Scientist: The target is the Nitrosopumilus output domain-containing protein from a Thermoprotei archaeon: MSEKRELVRNFLKEVLSEVFAPSFYVVLEYHTSKMLGEDFADCLMRDPRKAYEIMTKVLNSEYTVHILDSLVSRHLESLGIDIKDSIMKLKEGDNKLIILAAEKYFKLRRRK

The starting nanobody, numbered sequentially, is: EVQLVESGGGLVQAGGSLRLSCVASGITELIISSAWYRQPPGNERDWVATIVGDFILYADSVKGRFTVSRDNAKNTLYLQMNSLEPEDTATYYCWDILRRIWGQGTLVTVSS

Here is the predicted structure of the unmutated complex.
């Protein structure tokens, strides 16, 4: 349980830094801490819909969240990981794809 | 065939301003997910700012002095640089996040 949470946390820190902005995960953590008193990875594991709502609030629109999802999916594809919509599935209460993506990502990181 | 071309660099005195442009050629789609980076002489490339959809994030070192904007009609990304300091001296690059394409760079030199 906590191992999967740490994988997802580190996956988001690295991938969002790479495809979006180096400080973006800090922005997510700030807003999650302010609103809920917990970190973003905990929120994502417990309540994926709430994590999606926080992302939408931080990014100011679902349109931008959709773009971010596309950037993450493209990045994973470039690494040979065939997982799409991992962020958009959070809107449906489903964190299984982002957990799987994190697991596959760290298996492949050795060659980075 | 897709290329990013930066322009607007040059020599400016400390306290001055410059506006950099980044134009994509070889495509008709809008540049929706982009970033500005800079490489000071003899140093590594540093992140400056990211724009994705309507969301913009800046490095702490440029926040309040630099502004990113996008002109959708011209498919052009801008970096407005105000209150320039000698440490802003660098070659500035635009980066297309989705396509993973760097521009050729434009040199900005800030003299004391």
């Amino acid at each position: 349980m906590s191992e999967k949470r740490e994988l997802v946390r580190n996956f988001l820190k690295e991938v969002l830094s790479e495809v979006f902005a180096p400080s973006f995960y800090v922005v997510l953590e700030y807003h999650t801490s302010k609103m809920l008193g917990e970190d973003f990875a905990d929120c994502l594991m417990r309540d994926p819909r709430k994590a999606y709502e926080i992302m939408t609030k931080v990014l100011n629109s679902e349109y931008t969240v959709h773009i971010l999802d596309s950037l993450v999916s493209r990045h994973l594809e470039s690494l040979g990981i065939d997982i799409k919509d991992s962020i958009m599935k959070l809107k449906e209460g489903d964190n299984k794809l982002i957990i799987l993506a994190a697991e596959k990502y760290f298996k492949l990181r050795r060659r980075k | 065939e897709v290329q990013l071309v930066e322009s607007g660099g040059g020599l400016v005195q400390a306290g001055g301003s410059l506006r950099l442009s980044c134009v994509a050629s070889g495509i008709t789609e809008l540049i929706i997910s982009s970033a500005w980076y800079r490489q000071p002489p003899g140093n590594e490339r540093d992140w400056v700012a990211t724009i994705v959809g309507d969301f913009i994030l800046y490095a702490d070192s440029v926040k309040g002095r630099f502004t990113v904007s996008r002109d959708n009609a011209k498919n052009t990304l801008y970096l407005q640089m105000n209150s320039l300091e000698p440490e802003d001296t660098a070659t500035y690059y635009c980066w297309d996040i989705l396509r993973r394409i760097w521009g050729q760079g434009t040199l900005v030199t800030v003299s004391s």

All structures and binding effects here are computed predictions, not experimental findings.

What comes of mutating the binder's glycine 53 to arginine and aspartate 54 to tyrosine?

Colleague: The mutant ranks far worse, with no reliable pose. In the parent, these CDR2 residues only graze the target around Thr64. Larger side chains may crowd that surface, though neither mutation can be singled out.

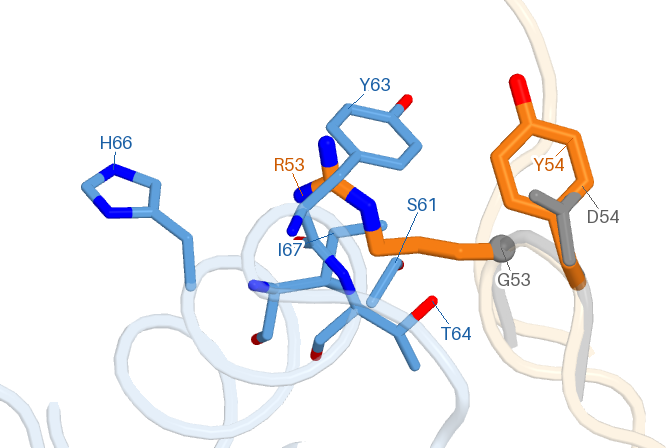
Glycine 53 to arginine and aspartate 54 to tyrosine on the parent's pose near target Tyr63, Thr64 and Ile67, with old side chains gray, new ones orange and target residues blue. These views use one predicted model apiece and draw its polar contacts as dashes; the text goes by what most predictions agree on, which may be fewer bonds.

Scientist: And leucine 30 to proline with leucine 98 to phenylalanine?

Colleague: Computed binding goes up, so this becomes the parent. Position 30 in CDR1 makes no lasting contact either way. In CDR3, Phe98 lies against target Leu71 and Arg74 as leucine did, perhaps covering them better with its ring. Binder Asp54 also gains a backbone hydrogen bond with target Thr64. Either mutation could be responsible.

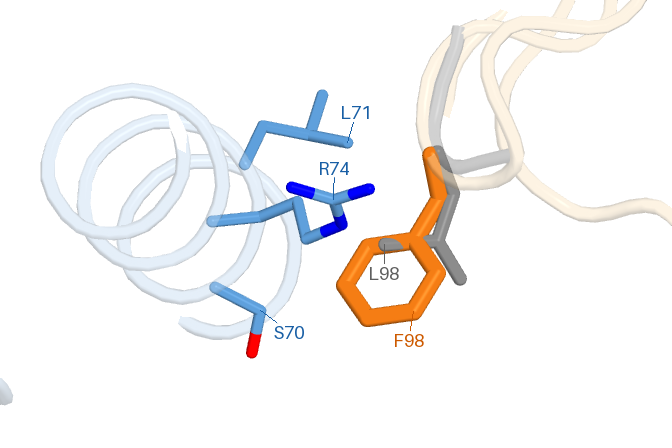
Leucine 98 to phenylalanine beside target Ser70, Leu71 and Arg74.

Scientist: What about serine 33 to valine with threonine 50 to arginine?

Colleague: That is far inferior by the score and yields no dependable complex. The parent's Ser33 touches target Leu71, while its Thr50, in CDR2, rests on target Phe20 and hydrogen-bonds to that residue's backbone. A long, charged arginine may not fit there, but the valine could also contribute.

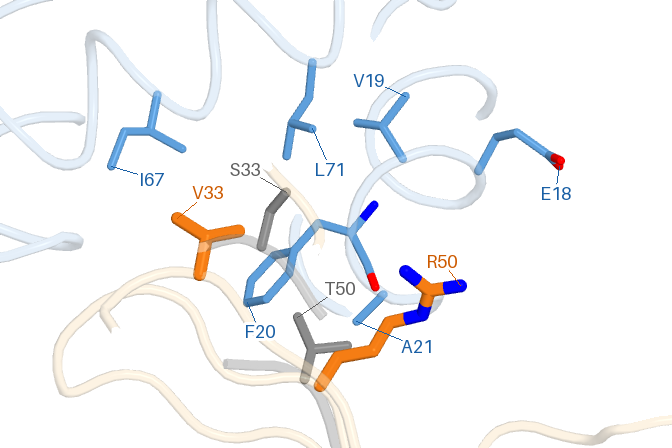
Threonine 50 to arginine and serine 33 to valine near target Phe20, Ile67 and Leu71.

Scientist: Suppose the only mutation is threonine 50 to glutamate?

Colleague: The modelled interaction gets much weaker, and the pose becomes uncertain. Glutamate lacks threonine's hydroxyl, the likely donor to the target's Phe20 backbone, and would bring a charge to a hydrophobic patch.

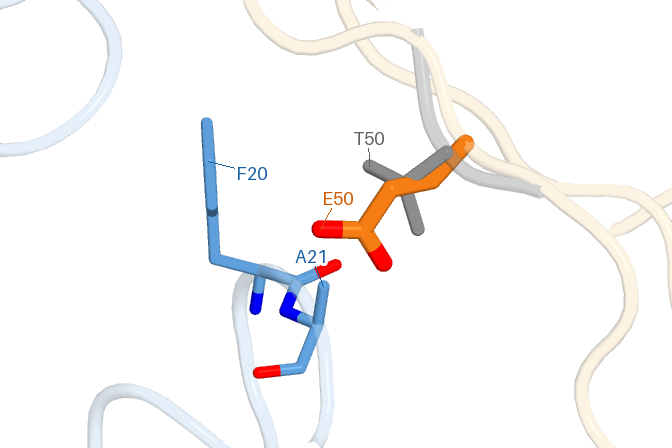
Threonine 50 to glutamate on the parent's pose, by target Phe20 and Ala21.

Scientist: How does isoleucine 97 to valine fare?

Colleague: It underperforms in silico. This CDR3 residue keeps target Leu71 but loses Val19, and the binder's Asp54 loses its bond to target Thr64. Valine is probably too short to span the hydrophobic patch.

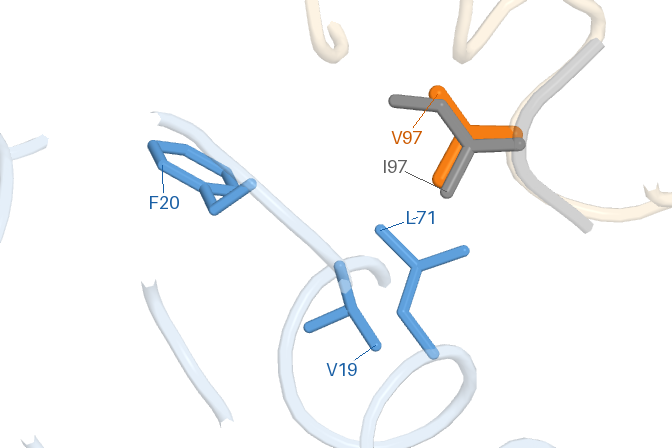
Isoleucine 97 to valine among target Val19, Phe20 and Leu71.

Scientist: And arginine 100 to histidine?

Colleague: It ranks worse. The parent's Arg100, in CDR3, hydrogen-bonds to target His75 and Ser78, despite the like charge of target Arg74 nearby. Histidine merely brushes Arg74, apparently lacking the reach for those bonds.

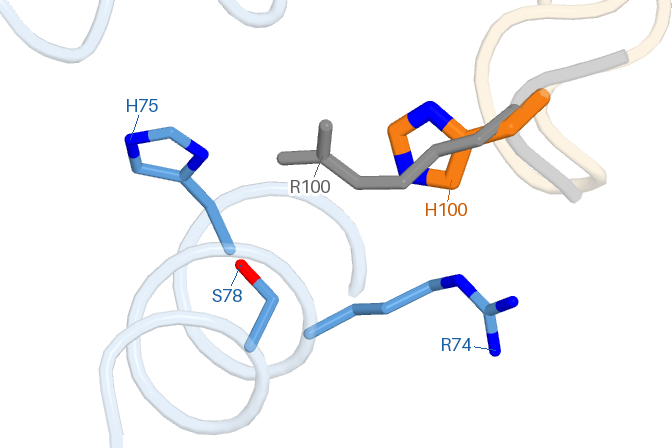
Arginine 100 to histidine near target Arg74, His75 and Ser78.

Scientist: What happens with valine 52 to isoleucine and leucine 57 to lysine?

Colleague: Computed binding drops sharply, leaving no trustworthy pose. In the parent's CDR2, Val52 nestles against target Phe20, Ile67 and Leu71, and Leu57 against target Phe24. A charged lysine seems ill suited to that nonpolar surface, though isoleucine's extra bulk may matter too.

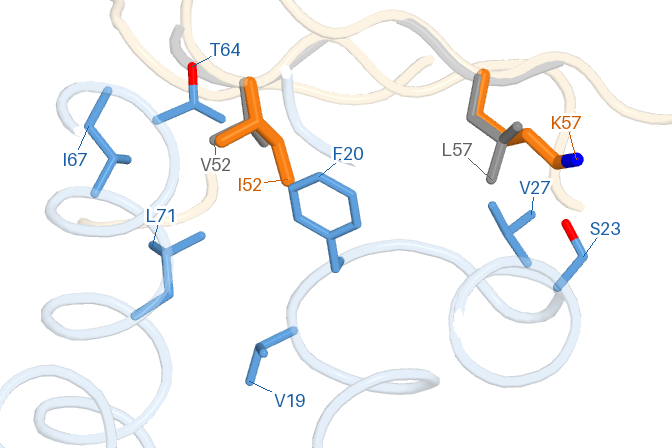
Valine 52 to isoleucine and leucine 57 to lysine on the parent's pose, near target Phe20, Val27 and Ile67.

Scientist: What does isoleucine 97 to leucine do?

Colleague: It outperforms the parent by a wide margin in silico and replaces it. Leu97 keeps target Leu71 and trades Val19 for Phe20. Some contacts elsewhere lapse, including binder Ser33 with target Leu71, while binder Val52 gains target Thr64. These side chains are isomers, so shape is the likely cause: branching farther from the backbone may suit the space beside Phe20.

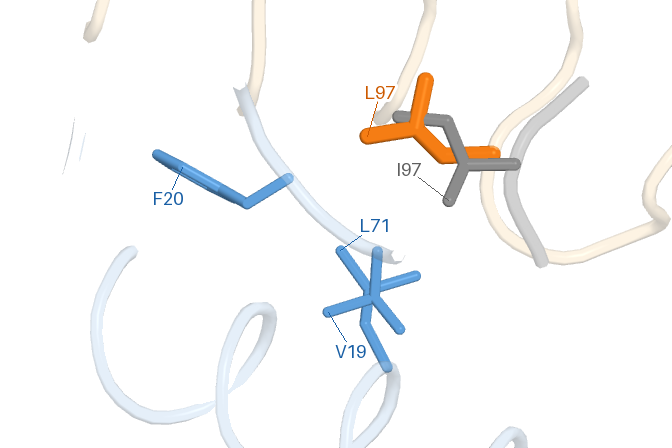
Isoleucine 97 to leucine among target Val19, Phe20 and Leu71.

Scientist: And arginine 100 to glycine?

Colleague: The mutant is far inferior by the score, without a credible pose. In this parent, Arg100 only skims target Arg74 and His75, so its contacts don't explain the loss.

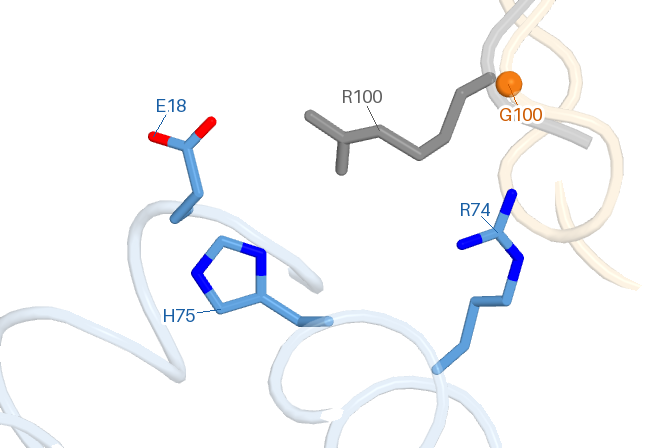
Arginine 100 to glycine on the parent's pose, near target Glu18, Arg74 and His75.

Scientist: How about threonine 50 to isoleucine with phenylalanine 55 to isoleucine?

Colleague: The modelled interaction gets far weaker, and no placement is convincing. The pair removes both the hydroxyl facing the target's Phe20 backbone and the CDR2 ring that sits among target Phe20, Phe24, Val58 and Leu59. Either loss might be costly.

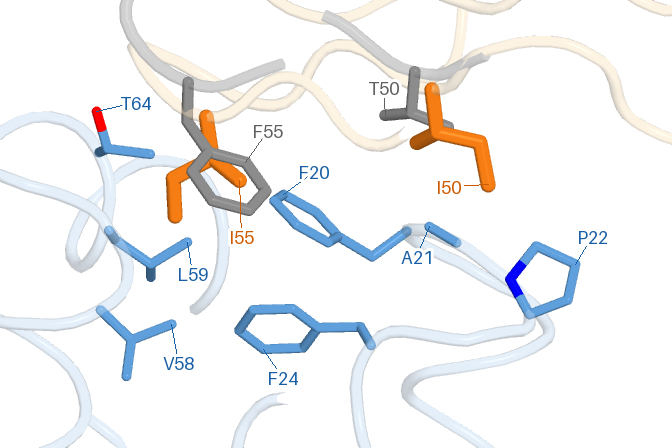
Phenylalanine 55 to isoleucine and threonine 50 to isoleucine on the parent's pose, near target Phe20, Phe24 and Leu59.

Scientist: And threonine 50 to isoleucine alone?

Colleague: It ranks far worse, again with no reliable pose, so this mutation suffices for the loss. Isoleucine keeps threonine's branching, but its larger side chain cannot hydrogen-bond to the target's Phe20 backbone. Together with glutamate, that suggests a need for a small hydroxyl-bearing residue.

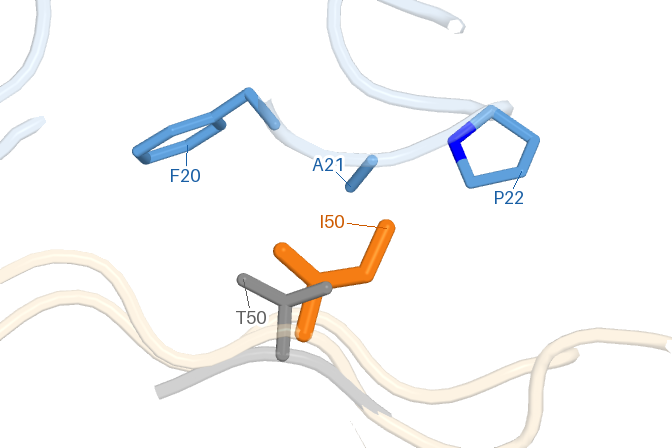
Threonine 50 to isoleucine on the parent's pose, by target Phe20, Ala21 and Pro22.

Scientist: What about arginine 100 to isoleucine?

Colleague: Computed binding goes down steeply, and the pose is unresolved. A hydrophobic side chain does not rescue what glycine loses. Arginine's length or charge may matter, although its faint contacts with target Arg74 and His75 don't show how.

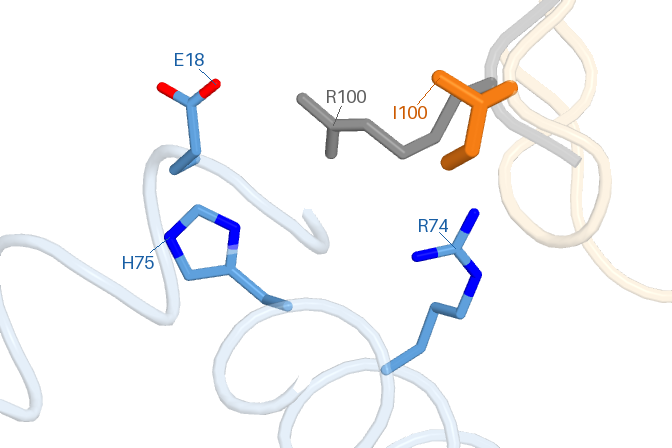
Arginine 100 to isoleucine on the parent's pose, near target Glu18, Arg74 and His75.

Scientist: Take phenylalanine 55 to isoleucine with arginine 100 to tyrosine.

Colleague: That underperforms badly in silico, with no dependable complex. Isoleucine may underfill the hollow around target Phe24 and Leu59, but the other replacements of binder Arg100 also cost predicted binding, so the effects can't be separated.

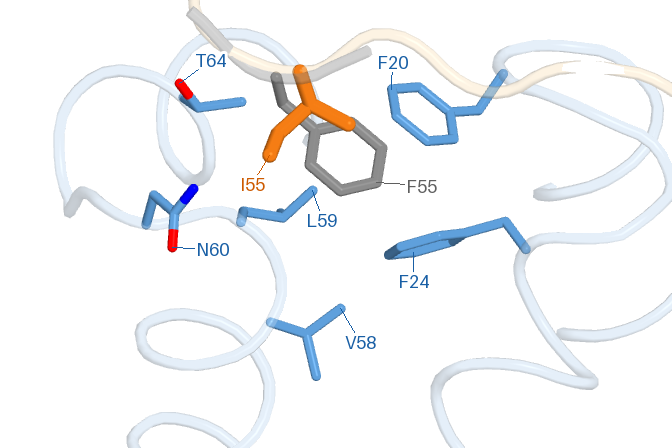
Phenylalanine 55 to isoleucine among target Phe20, Phe24, Val58 and Leu59.

Scientist: And valine 52 to isoleucine with aspartate 54 to tyrosine?

Colleague: The mutant is inferior by the score. Ile52 keeps valine's contacts with target Phe20, Thr64 and Ile67, while Tyr54, like aspartate, hardly meets Thr64. The added bulk finds no new partners, and binder Leu57 loses target Val27. Other small contacts appear, however, so the cause is unclear.

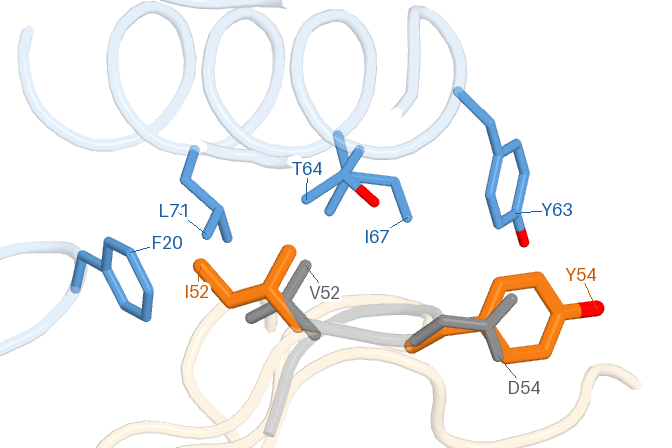
Valine 52 to isoleucine and aspartate 54 to tyrosine near target Phe20, Thr64 and Ile67.

Scientist: What comes of phenylalanine 55 to leucine with leucine 97 to tyrosine?

Colleague: The modelled interaction gets much weaker. Leu55 holds target Phe20 and Leu59 but loses Phe24 and Val58. Tyr97 keeps leucine's partners, adding target Val19 and a hydrogen bond to the Phe20 backbone. Those gains may not offset the missing ring at 55, or the tyrosine itself may be too bulky.

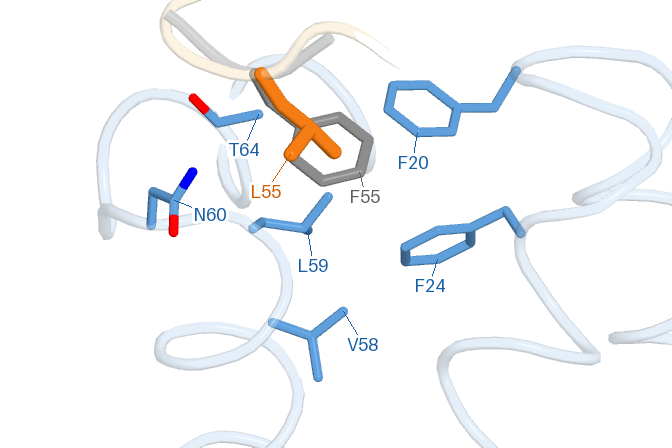
Phenylalanine 55 to leucine among target Phe20, Phe24, Val58 and Leu59.

Scientist: How do serine 33 to alanine and glycine 53 to proline fare?

Colleague: The pair ranks better and is carried forward. Ala33, in CDR1, gives up serine's faint contacts. Pro53 presses against target Tyr63 and Ile67, where glycine offered little, and neighbouring Asp54 gains hydrogen bonds with target Asn60 and Ser61. Proline plausibly adds nonpolar surface and steadies the loop, though its effect isn't isolated from alanine's.

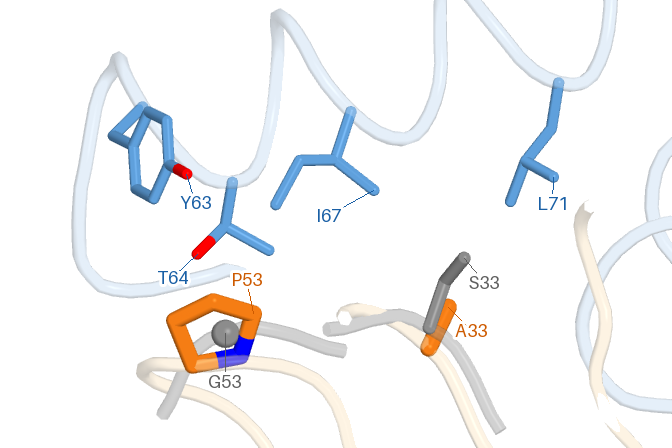
Glycine 53 to proline and serine 33 to alanine near target Tyr63, Ile67 and Leu71.

Scientist: And leucine 57 to methionine with phenylalanine 98 to leucine?

Colleague: Computed binding goes down, so the parent stays. Met57 keeps target Phe24 and Val27 and adds Ser23. Leu98 gains a backbone hydrogen bond with target Arg74 but loses Ile67 and Ser70, and the parent's salt bridge from Arg100 to target Glu18 disappears. Reduced coverage at 98 is a plausible cause, though methionine may contribute.

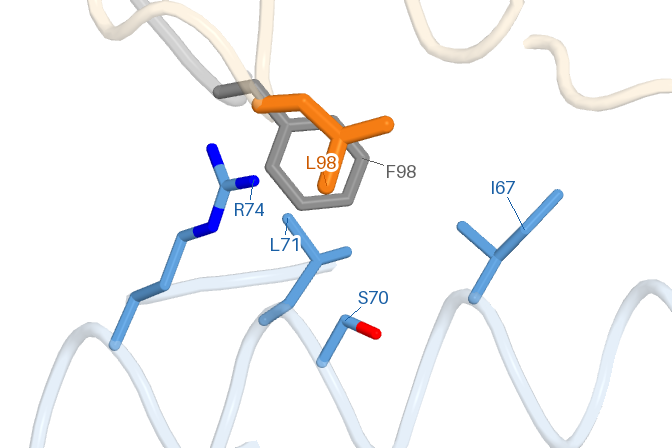
Phenylalanine 98 to leucine beside target Ile67, Ser70, Leu71 and Arg74.

Scientist: Which design comes out best overall?

Colleague: The one carrying Pro30, Ala33, Pro53, Leu97 and Phe98. It ranks far better than the start, and its interface is predicted with confidence: EVQLVESGGGLVQAGGSLRLSCVASGITEPIIASAWYRQPPGNERDWVATIVPDFILYADSVKGRFTVSRDNAKNTLYLQMNSLEPEDTATYYCWDLFRRIWGQGTLVTVSS

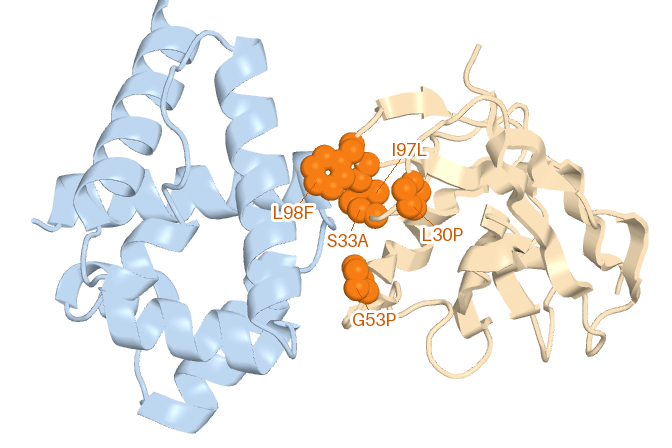
The whole final complex, with the target pale blue, the binder pale orange and side chains that differ from the start as orange spheres.

Scientist: So what does this target want from a binder?

Colleague: The predictions favor closely fitted hydrophobic side chains around the target's Phe20 and Leu71. The clearest preference is leucine at binder position 97, touching both. The best design also uses Phe55 to fill the hollow by target Phe24, Val58 and Leu59, and Phe98 to cover target Ile67 through Arg74. Binder Val52, Pro53 and Leu57 extend this nonpolar surface, while framework Trp47 rests on target Ala21 and Pro22.

Among polar residues, the predictions favor binder Thr50 for its bond to the target's Phe20 backbone, and Arg100, which ends up paired with target Glu18. Binder Asp54 adds hydrogen bonds around target Asn60, Ser61 and Thr64.

They argue against replacing Thr50 or Arg100, or shortening position 97. More tentatively, since the evidence comes from paired mutations, they disfavor losing the rings at 55 and 98, enlarging 52 or 54, and putting long, charged side chains at 53 or 57.